# Designing a minibinder against an Aestuariivirga host attachment protein

The binder covers a patch of the Aestuariivirga host attachment protein made of two helical stretches and their adjoining loops. The patch offers small and nonpolar side chains, exposed backbone and a positively charged arginine.

Target sequence: MKRLNHNARVLVTDGGRATVFRNAGQVGQPDLVPLKAYHQDNPPNREQATDKPSRVMESVGSSRSSAEQPDYHQMTEDRFVKGIAADMAKDLTAGEFTDIVVVAPPVAMGVWRKAVAPALARATLGEITKDLTKHTAPAIAEIVVKALEGS

Starting binder, 90 residues: DELARILRRVLEKVERIIRKYPENRDEILDEYAIFKIDILREVDDPDEREELLEFFRAIFKALKNEDLSIEEILKEIRRIVSEYLRERRR

The predicted pose of the binder on its target:
Amino acid sequence: MKRLNHNARVLVTDGGRATVFRNAGQVGQPDLVPLKAYHQDNPPNREQATDKPSRVMESVGSSRSSAEQPDYHQMTEDRFVKGIAADMAKDLTAGEFTDIVVVAPPVAMGVWRKAVAPALARATLGEITKDLTKHTAPAIAEIVVKALEGS
Amino acid sequence: DELARILRRVLEKVERIIRKYPENRDEILDEYAIFKIDILREVDDPDEREELLEFFRAIFKALKNEDLSIEEILKEIRRIVSEYLRERRR
């Protein structure tokens, strides 16, 4: 049976914003307090890409046009989730925590799974494939504890 | 004493990790982090967990210290383990 120990982290994200909670309580009486908040701004495509799609078509010519055009929104979400994974891996290696539960919808969870370093993967007590970003900390704690008890 | 057995296991494992990656502190720290998680999962008692966390923190400081050579780190880790073992006999 997995437990949400004191000082464990709970990451809640939807791929565009994230809150990392710390369990300030003990096992069986969780008390999730927000520790860090992340927010990505999806900047206009003109800042992240080779400008506008029409200019991309003009620059590339006729051979490899719109069918290969990147999804800049997905690329930004990938960087966001990977950045959080890297940041948390540093905290883990520094000894700031030893356990993490990750809460994210399917696409963001997939990016997370590919981004986590081996130590952070080992520290992961559970993954909850849901968007709980609009839930209160007590509601998140209840869901997390129940999910860990079921595993 | 179960905690004394754990401390000796930690010393043996850390020495092995250091010898495996003598020129790569990041790999030492990563493998140490995994080992720490594995050990803490074997210990349910909150007081023993807290004691282990203090011990692991001391080991981490030695591993992270860029002013120490690998041999100096090994010596420091042996000292830390010995000190914790002596404290448990008091």

At the outset, the binder's helix 2 makes most of the contacts. Its Ile34, Ile37 and Leu40 rest against the target's Leu92, Thr98, Pro118, Ala119, Arg122 and Ala123, while its Asp38 and Arg41 make polar contacts with Arg122. Binder Phe60, on helix 3, lies over target Thr93 and Ala94.

Every structure and outcome here comes from computer prediction, not from laboratory measurement. Each variant carries one or more swaps in the binder and is compared with the current lead, initially the starting design.

## Helix 2 and the loop beyond it

Q: What does p.Asp44Met do in the loop after helix 2?

A: Predicted binding is unchanged, so the starting design stays. Asp44 only grazes target Arg3, whereas methionine lies against it and adds a backbone hydrogen bond. Binder Arg49 also gains a hydrogen bond to target Thr98. These extra contacts bring no evident benefit.

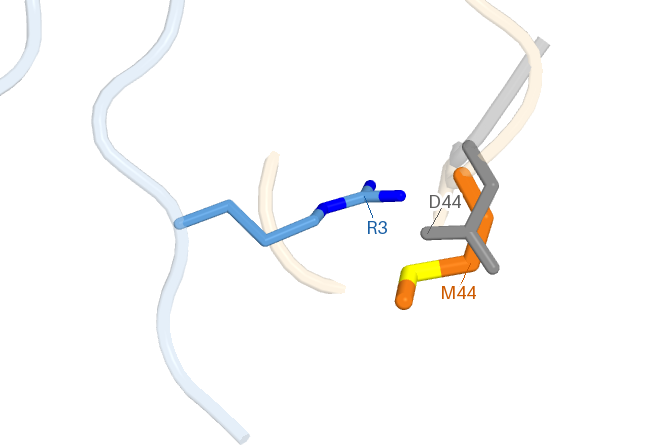
The p.Asp44Met swap beside target Arg3, with the old side chain gray, the new one orange and target residues blue. Each close-up shows one of several predicted models, with close polar atoms joined by dashes; a bond that most other predictions lack is treated as absent in the text.

Q: How do p.Asp38Ser, p.Val43Leu and p.Leu53Phe fare together?

A: They are predicted to destabilize the complex severely and are dropped. No reliable binding arrangement emerges. Serine cannot reproduce Asp38's salt bridge to target Arg122, a plausible cause, since loop residue Val43 has no lasting target contact and Leu53, on helix 3, only brushes target Thr98. The larger replacements at those two sites could also contribute.

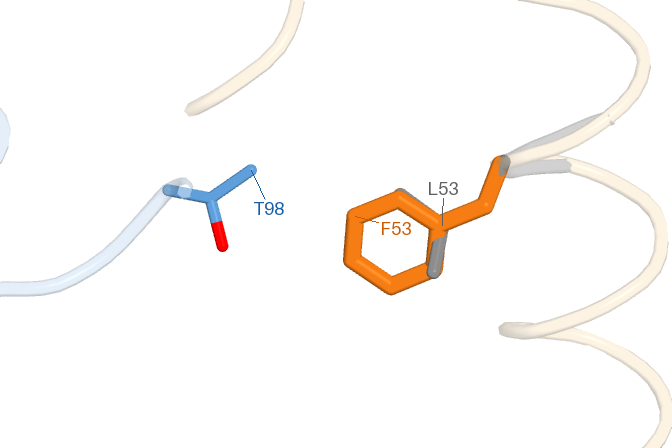
The p.Leu53Phe swap near target Thr98, overlaid on the earlier design's pose.

Q: What happens when p.Asp30Glu lengthens an acidic side chain on helix 2?

A: Predicted affinity increases, and this variant becomes the current lead. Asp30 hardly reaches target Thr93 and Ala119. Glutamate rests against Ala119 and hydrogen-bonds to its backbone, suggesting that the extra methylene supplies the necessary reach. Binder Ile37 also picks up contact with target Thr98.

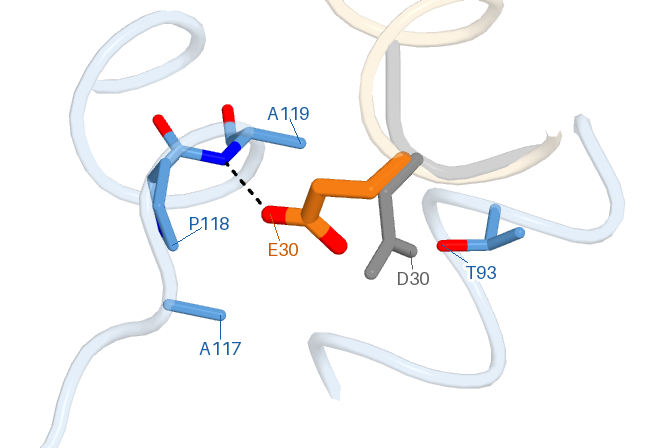
The p.Asp30Glu swap among target Thr93, Ala117, Pro118 and Ala119.

Q: What about p.Ile34Val, one helical turn along?

A: This variant is predicted to bind worse, so isoleucine stays. Ile34 touches target Pro118, Ala119 and Arg122. Valine, one carbon smaller, no longer reaches Arg122, and binder Ile37 loses target Thr98. The smaller side chain probably leaves this nonpolar contact underfilled.

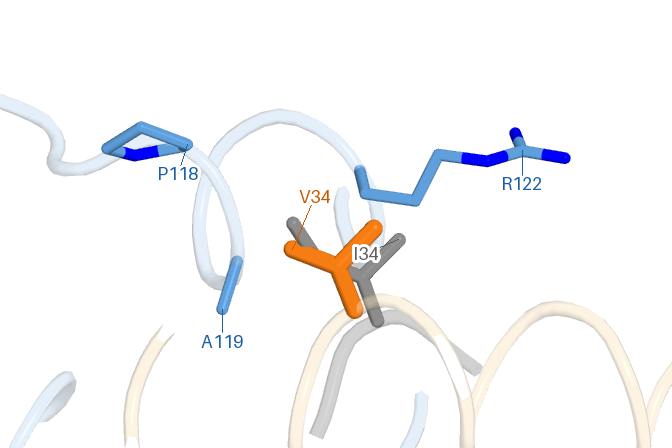
The p.Ile34Val swap facing target Pro118, Ala119 and Arg122.

Q: How does helix 2 respond to p.Leu29Glu, p.Glu30Leu and p.Asp38Ser?

A: Predicted binding is sharply reduced, and the current lead stands. The binder cannot be placed with any certainty. Leucine cannot make Glu30's side-chain hydrogen bond to target Ala119, serine forfeits the salt bridge to target Arg122, and position 29 gains a charge near target Thr93. Their separate costs are unknown.

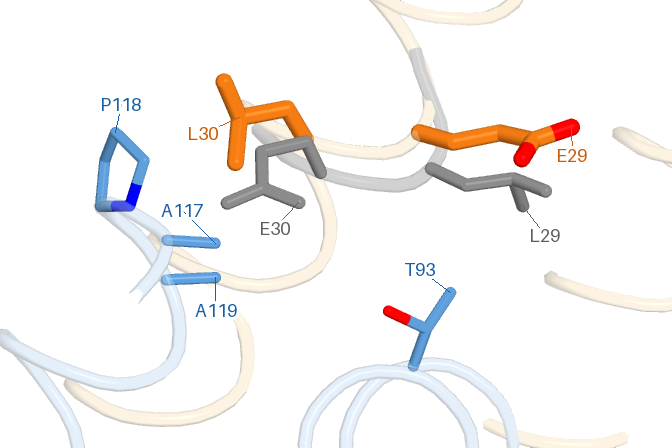
The p.Glu30Leu and p.Leu29Glu swaps near target Thr93, Ala117, Pro118 and Ala119.

Q: What follows from reversing a loop charge with p.Asp44Lys?

A: Predicted affinity holds about level, and the swap is not kept. In the current lead, Asp44 forms a salt bridge with target Arg3. Lysine makes no lasting contact, and binder Ile37 loses target Thr98. Both interactions therefore look dispensable.

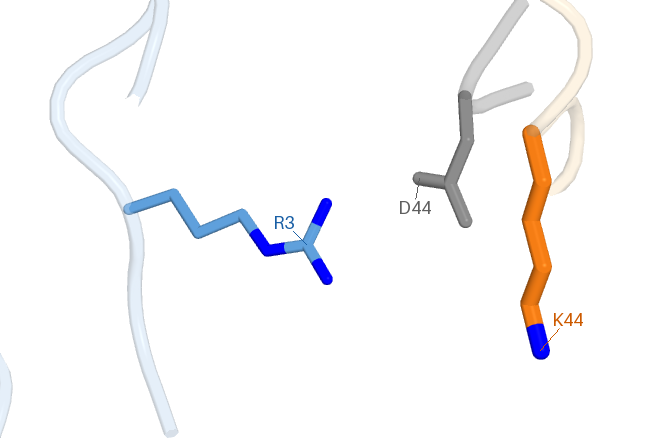
The p.Asp44Lys swap near target Arg3.

## Across helices 2 and 3

Q: What comes of combining p.Glu30Asp, p.Arg49Leu and p.Phe60Leu?

A: Predicted affinity decreases steeply, so none is adopted. No dependable complex is modelled. Returning to aspartate undoes the reach toward target Ala119, but the starting design binds in the model with aspartate there. That points to a cost from removing Phe60's ring over target Thr93 and Ala94, or from replacing helix 3's Arg49, which only skims target Asn5.

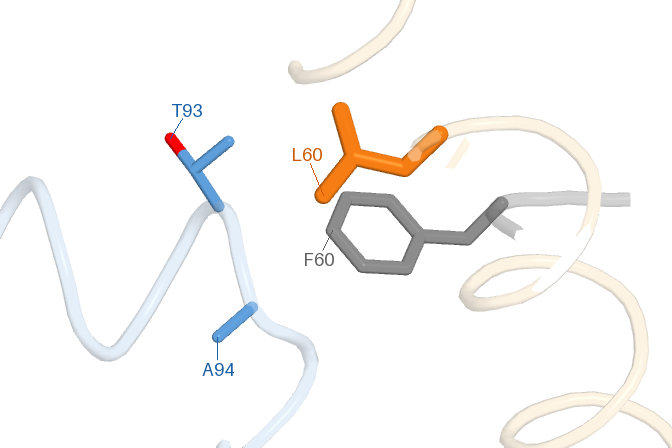
The p.Phe60Leu swap beside target Thr93 and Ala94.

Q: Where do p.Ile37Asn, p.Asp38Gln and p.Phe60Trp take the design?

A: The variant is predicted to bind far worse and is set aside. Its position on the target is uncertain. Ile37 nestles among target Leu92, Thr98, Arg122 and Ala123, a setting likely to suit a hydrocarbon better than polar asparagine. Glutamine also removes the charge paired with Arg122, while tryptophan enlarges the ring at position 60.

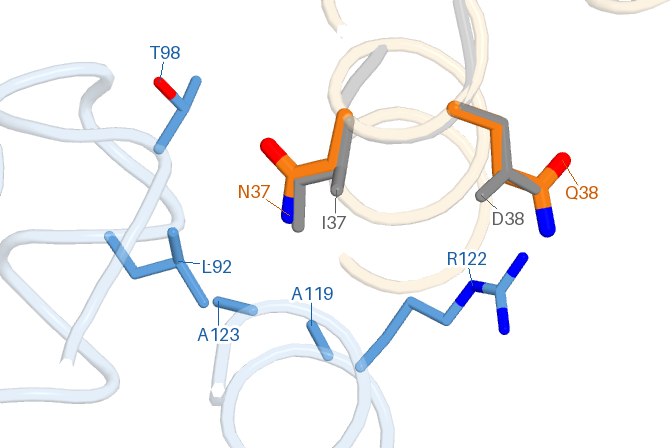
The p.Ile37Asn and p.Asp38Gln swaps near target Leu92, Thr98, Ala119, Arg122 and Ala123, overlaid on the earlier design's pose.

Q: And p.Arg41Ile with p.Arg49Glu and p.Phe60Leu?

A: These swaps are predicted to destabilize the complex greatly, leaving the current lead in place. No convincing fit is found. Arg41 forms a salt bridge with target Asp99 and hydrogen-bonds to the backbone of target Arg122 and Ala123, which isoleucine's side chain cannot do. The charge reversal near target Asn5 and the loss of Phe60's ring may share responsibility.

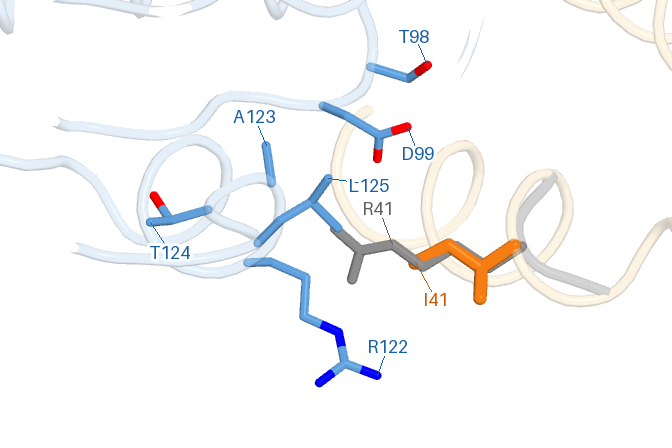
The p.Arg41Ile swap near target Thr98, Asp99, Arg122, Ala123, Thr124 and Leu125, overlaid on the earlier design's pose.

Q: What is the effect of p.Lys36Ala, p.Glu51Arg and p.Leu53Arg?

A: Predicted binding is improved, and all three enter the current lead. Leu53 has no lasting target contact, but Arg53 hydrogen-bonds to the backbone of target Gly95. Binder Arg57 and Phe60 now touch Gly95 too, and Arg57 gains a salt bridge with target Glu96. Alanine gives up Lys36's faint contacts with target Leu92, Gly95 and Thr98, while position 51 stays clear of the target. Closer engagement of helix 3 may explain the gain, though no swap is tested alone.

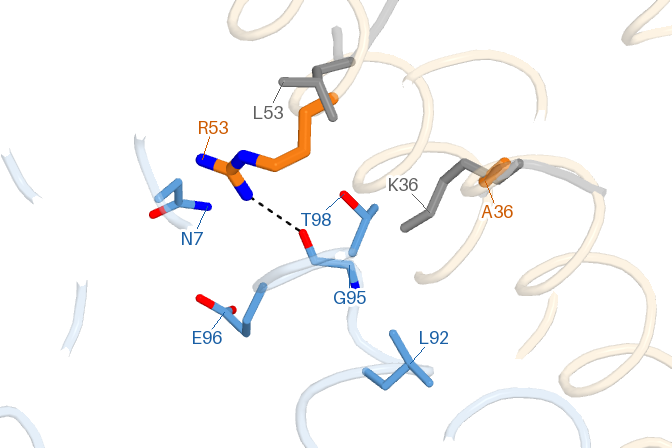
The p.Leu53Arg and p.Lys36Ala swaps near target Asn7, Leu92, Gly95, Glu96 and Thr98.

Q: How do p.Ile34Leu, p.Pro46His and p.Arg57Tyr compare?

A: Predicted affinity decreases drastically, and the swaps are discarded. The model offers no trustworthy placement. Tyrosine lacks the charge that Arg57 pairs with target Glu96, and leucine changes the branching against target Pro118, Ala119 and Arg122. Either could matter, as could histidine at the start of helix 3, where Pro46 grazes target Gln26.

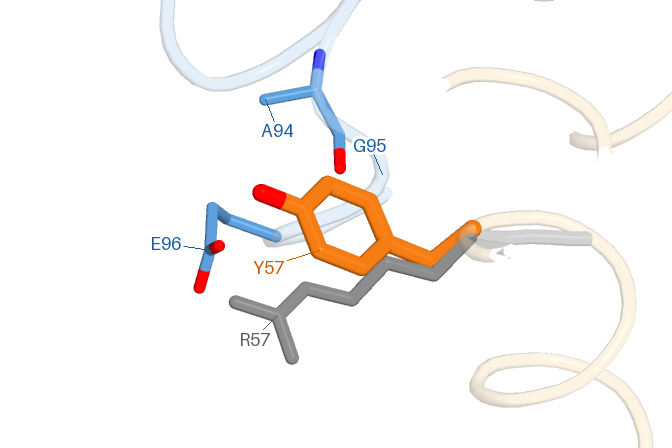
The p.Arg57Tyr swap near target Ala94, Gly95 and Glu96, overlaid on the earlier design's pose.

Q: What results from p.Asp38Gln, p.Asp44Tyr and p.Arg57Asn?

A: Predicted binding is greatly reduced, so the current lead remains. No credible complex appears. The swaps remove the binder's charged partners for target Arg122, Arg3 and Glu96, respectively. Because the Arg3 pairing looked dispensable earlier, positions 38 and 57 are the likelier causes.

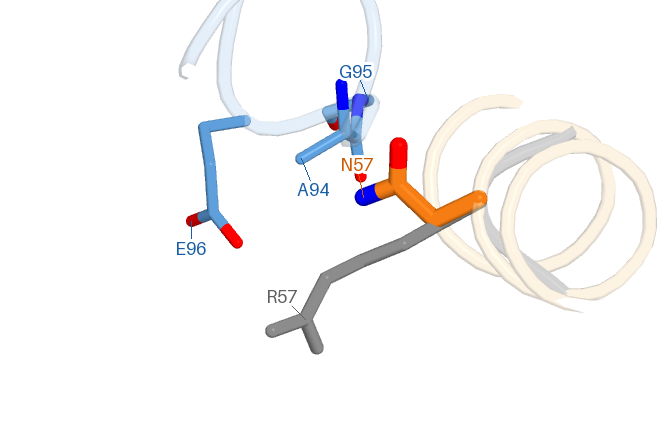
The p.Arg57Asn swap near target Ala94, Gly95 and Glu96, overlaid on the earlier design's pose.

## Helix 3 and the binder's outer surface

Q: What does p.Lys75Glu do on helix 4?

A: It leaves predicted binding essentially unchanged and is not retained. Neither lysine nor glutamate holds a contact with the target, which probably explains why reversing the charge matters so little.

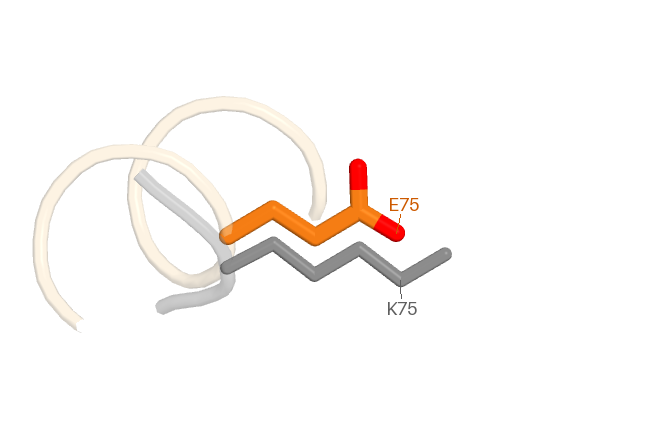
The p.Lys75Glu swap, with no target residue close enough to draw.

Q: How does the design fare with p.Arg16Glu, p.Pro46Thr and p.Arg57Lys?

A: The trio is predicted to stabilize the complex and is carried forward. Where Pro46 only brushes target Gln26, threonine lies against target His6 and Gln26, hydrogen-bonding to the latter. Lys57 preserves arginine's contact with target Gly95 and salt bridge to Glu96. Position 16, on helix 1, stays off the interface, and binder Arg49 no longer sits near the like-charged target Arg3. The threonine contacts and eased repulsion are both plausible contributors.

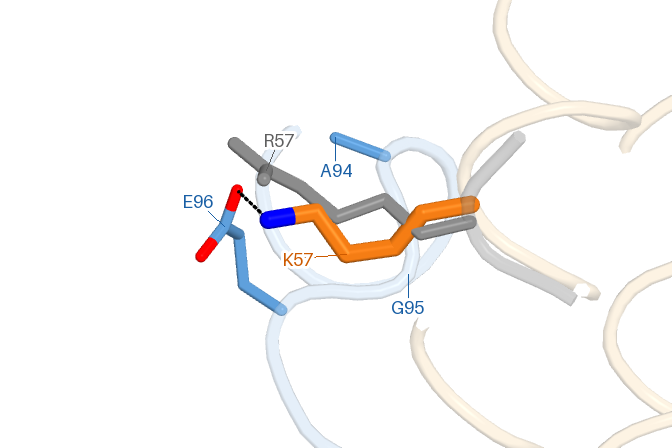
The p.Arg57Lys swap beside target Ala94, Gly95 and Glu96.

Q: What happens with p.Ile34Asn, p.Glu50Phe and p.Lys57Ala?

A: The result is predicted to bind much worse and is passed over. Its binding arrangement is unresolved. Asparagine puts a polar group at Ile34's largely nonpolar site, and alanine cannot pair with target Glu96. Phenylalanine adds bulk where helix 3's Glu50 meets target His6. Any of these could be costly.

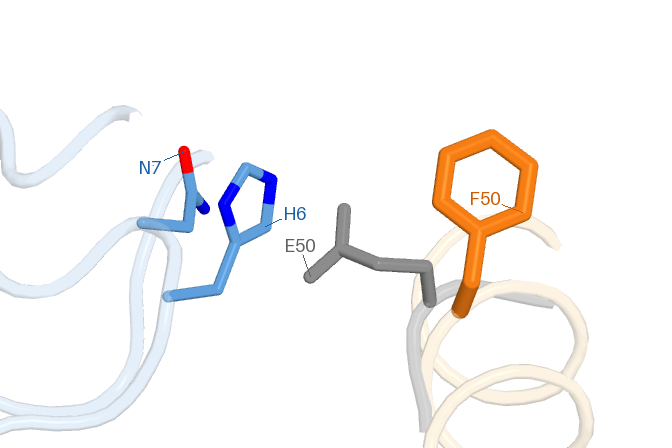
The p.Glu50Phe swap near target His6 and Asn7, overlaid on the earlier design's pose.

Q: What does p.Phe60Trp do on its own?

A: Predicted affinity decreases, so phenylalanine stays. Tryptophan keeps the contacts with target Thr93 and Ala94 and hydrogen-bonds to Thr93's backbone, but loses Gly95. Binder Leu29 and Lys64 also lose Thr93, including Lys64's hydrogen bond to its backbone. Binder Glu30, Ala33 and Arg41 gain contacts with target Ala119, Thr93 and Ala123, respectively, apparently without compensating. The new ring seems to disturb the fit around Thr93.

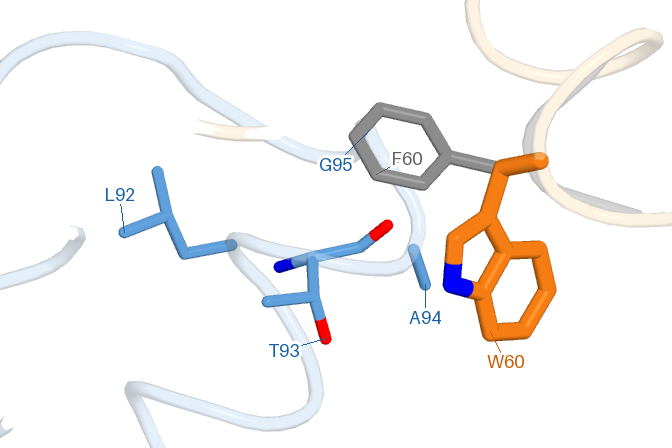
The p.Phe60Trp swap among target Leu92, Thr93, Ala94 and Gly95.

Q: What about p.Ser69Asp, in the loop after helix 3?

A: Predicted binding is about the same, and serine is kept. Neither side chain engages the target, so the added charge presumably has little to act on.

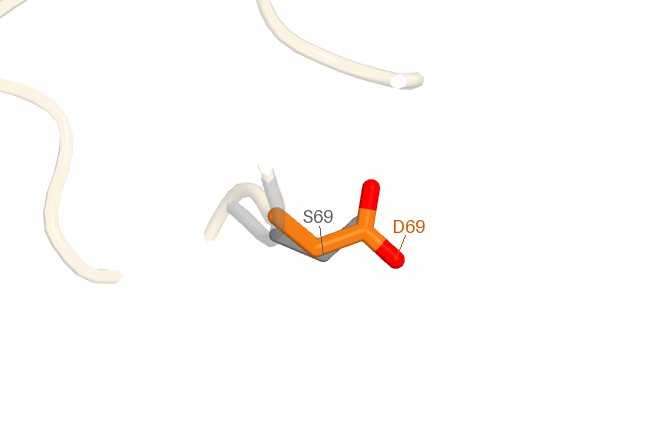
The p.Ser69Asp swap, with no target residue near enough to show.

Q: How do p.Leu40Ile, p.Thr46Gln and p.Phe60His work together?

A: They are predicted to destabilize the complex and are not adopted. Ile40 keeps leucine's contact with target Thr98. Gln46 leaves target Gln26, instead touching Asn5 and Val27 and hydrogen-bonding to Asn5 and the His6 backbone. Like tryptophan, His60 hydrogen-bonds to target Thr93 and loses Gly95, while binder Lys64's hydrogen bond and Leu29's contact with Thr93 disappear. Binder Glu30 and Ala33 gain contacts, and Asp44 loses its salt bridge. The repeated pattern suggests a cost at position 60, without isolating it.

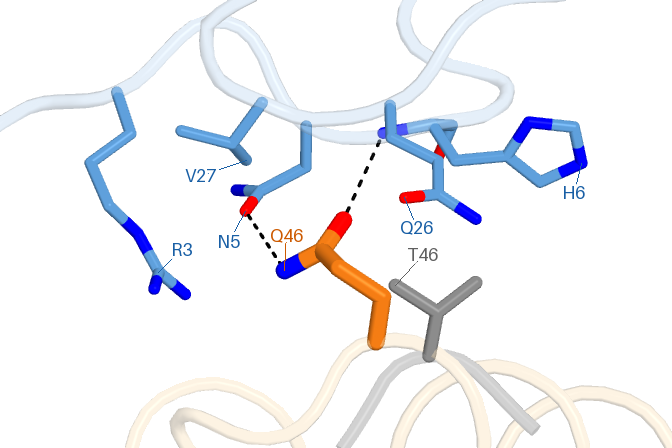
The p.Thr46Gln swap near target Arg3, Asn5, His6, Gln26 and Val27.

## What this target wants from a binder

The best design carries p.Arg16Glu, p.Asp30Glu, p.Lys36Ala, p.Pro46Thr, p.Glu51Arg, p.Leu53Arg and p.Arg57Lys. It is predicted to bind far better than the starting design, with a confidently modelled interface.

Final binder: DELARILRRVLEKVEEIIRKYPENRDEILEEYAIFAIDILREVDDTDERERLREFFKAIFKALKNEDLSIEEILKEIRRIVSEYLRERRR

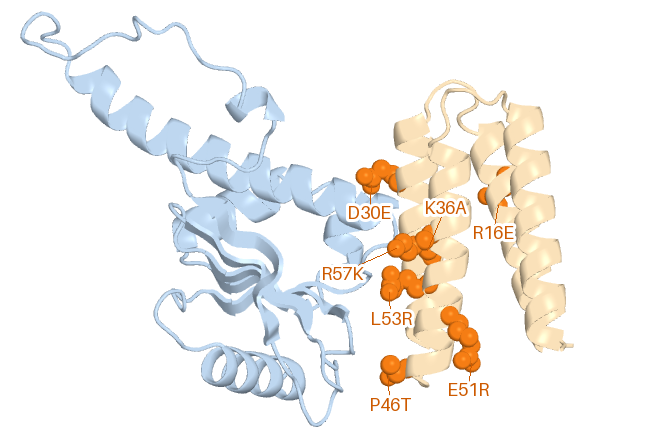
The whole final complex, with the target pale blue, the binder pale orange and side chains that differ from the start as orange spheres.

On binder helix 2, the predictions favor nonpolar side chains at 34, 37 and 40, with isoleucine preferred to valine at 34. Around them sit Glu30, long enough to reach the target's Ala119 backbone, Asp38 opposite target Arg122, and Arg41 opposite target Asp99.

On helix 3, they favor Phe60 over target Thr93 to Gly95, with Lys64 reaching the Thr93 backbone. Arg53 meets the target's Gly95 backbone, a positive residue at 57 pairs with Glu96, and Thr46 meets His6 and Gln26. Support for positions 37, 38, 40, 41, 46, 53 and 57 rests on modelled contacts and combined swaps, and Lys64 is never varied.

The predictions argue against shortening position 30 or 34 and against tryptophan at 60. More tentatively, they discourage polar residues at 34 and 37 and loss of charge at 38, 41 or 57. The single swaps tried at 44, 69 and 75 make little predicted difference.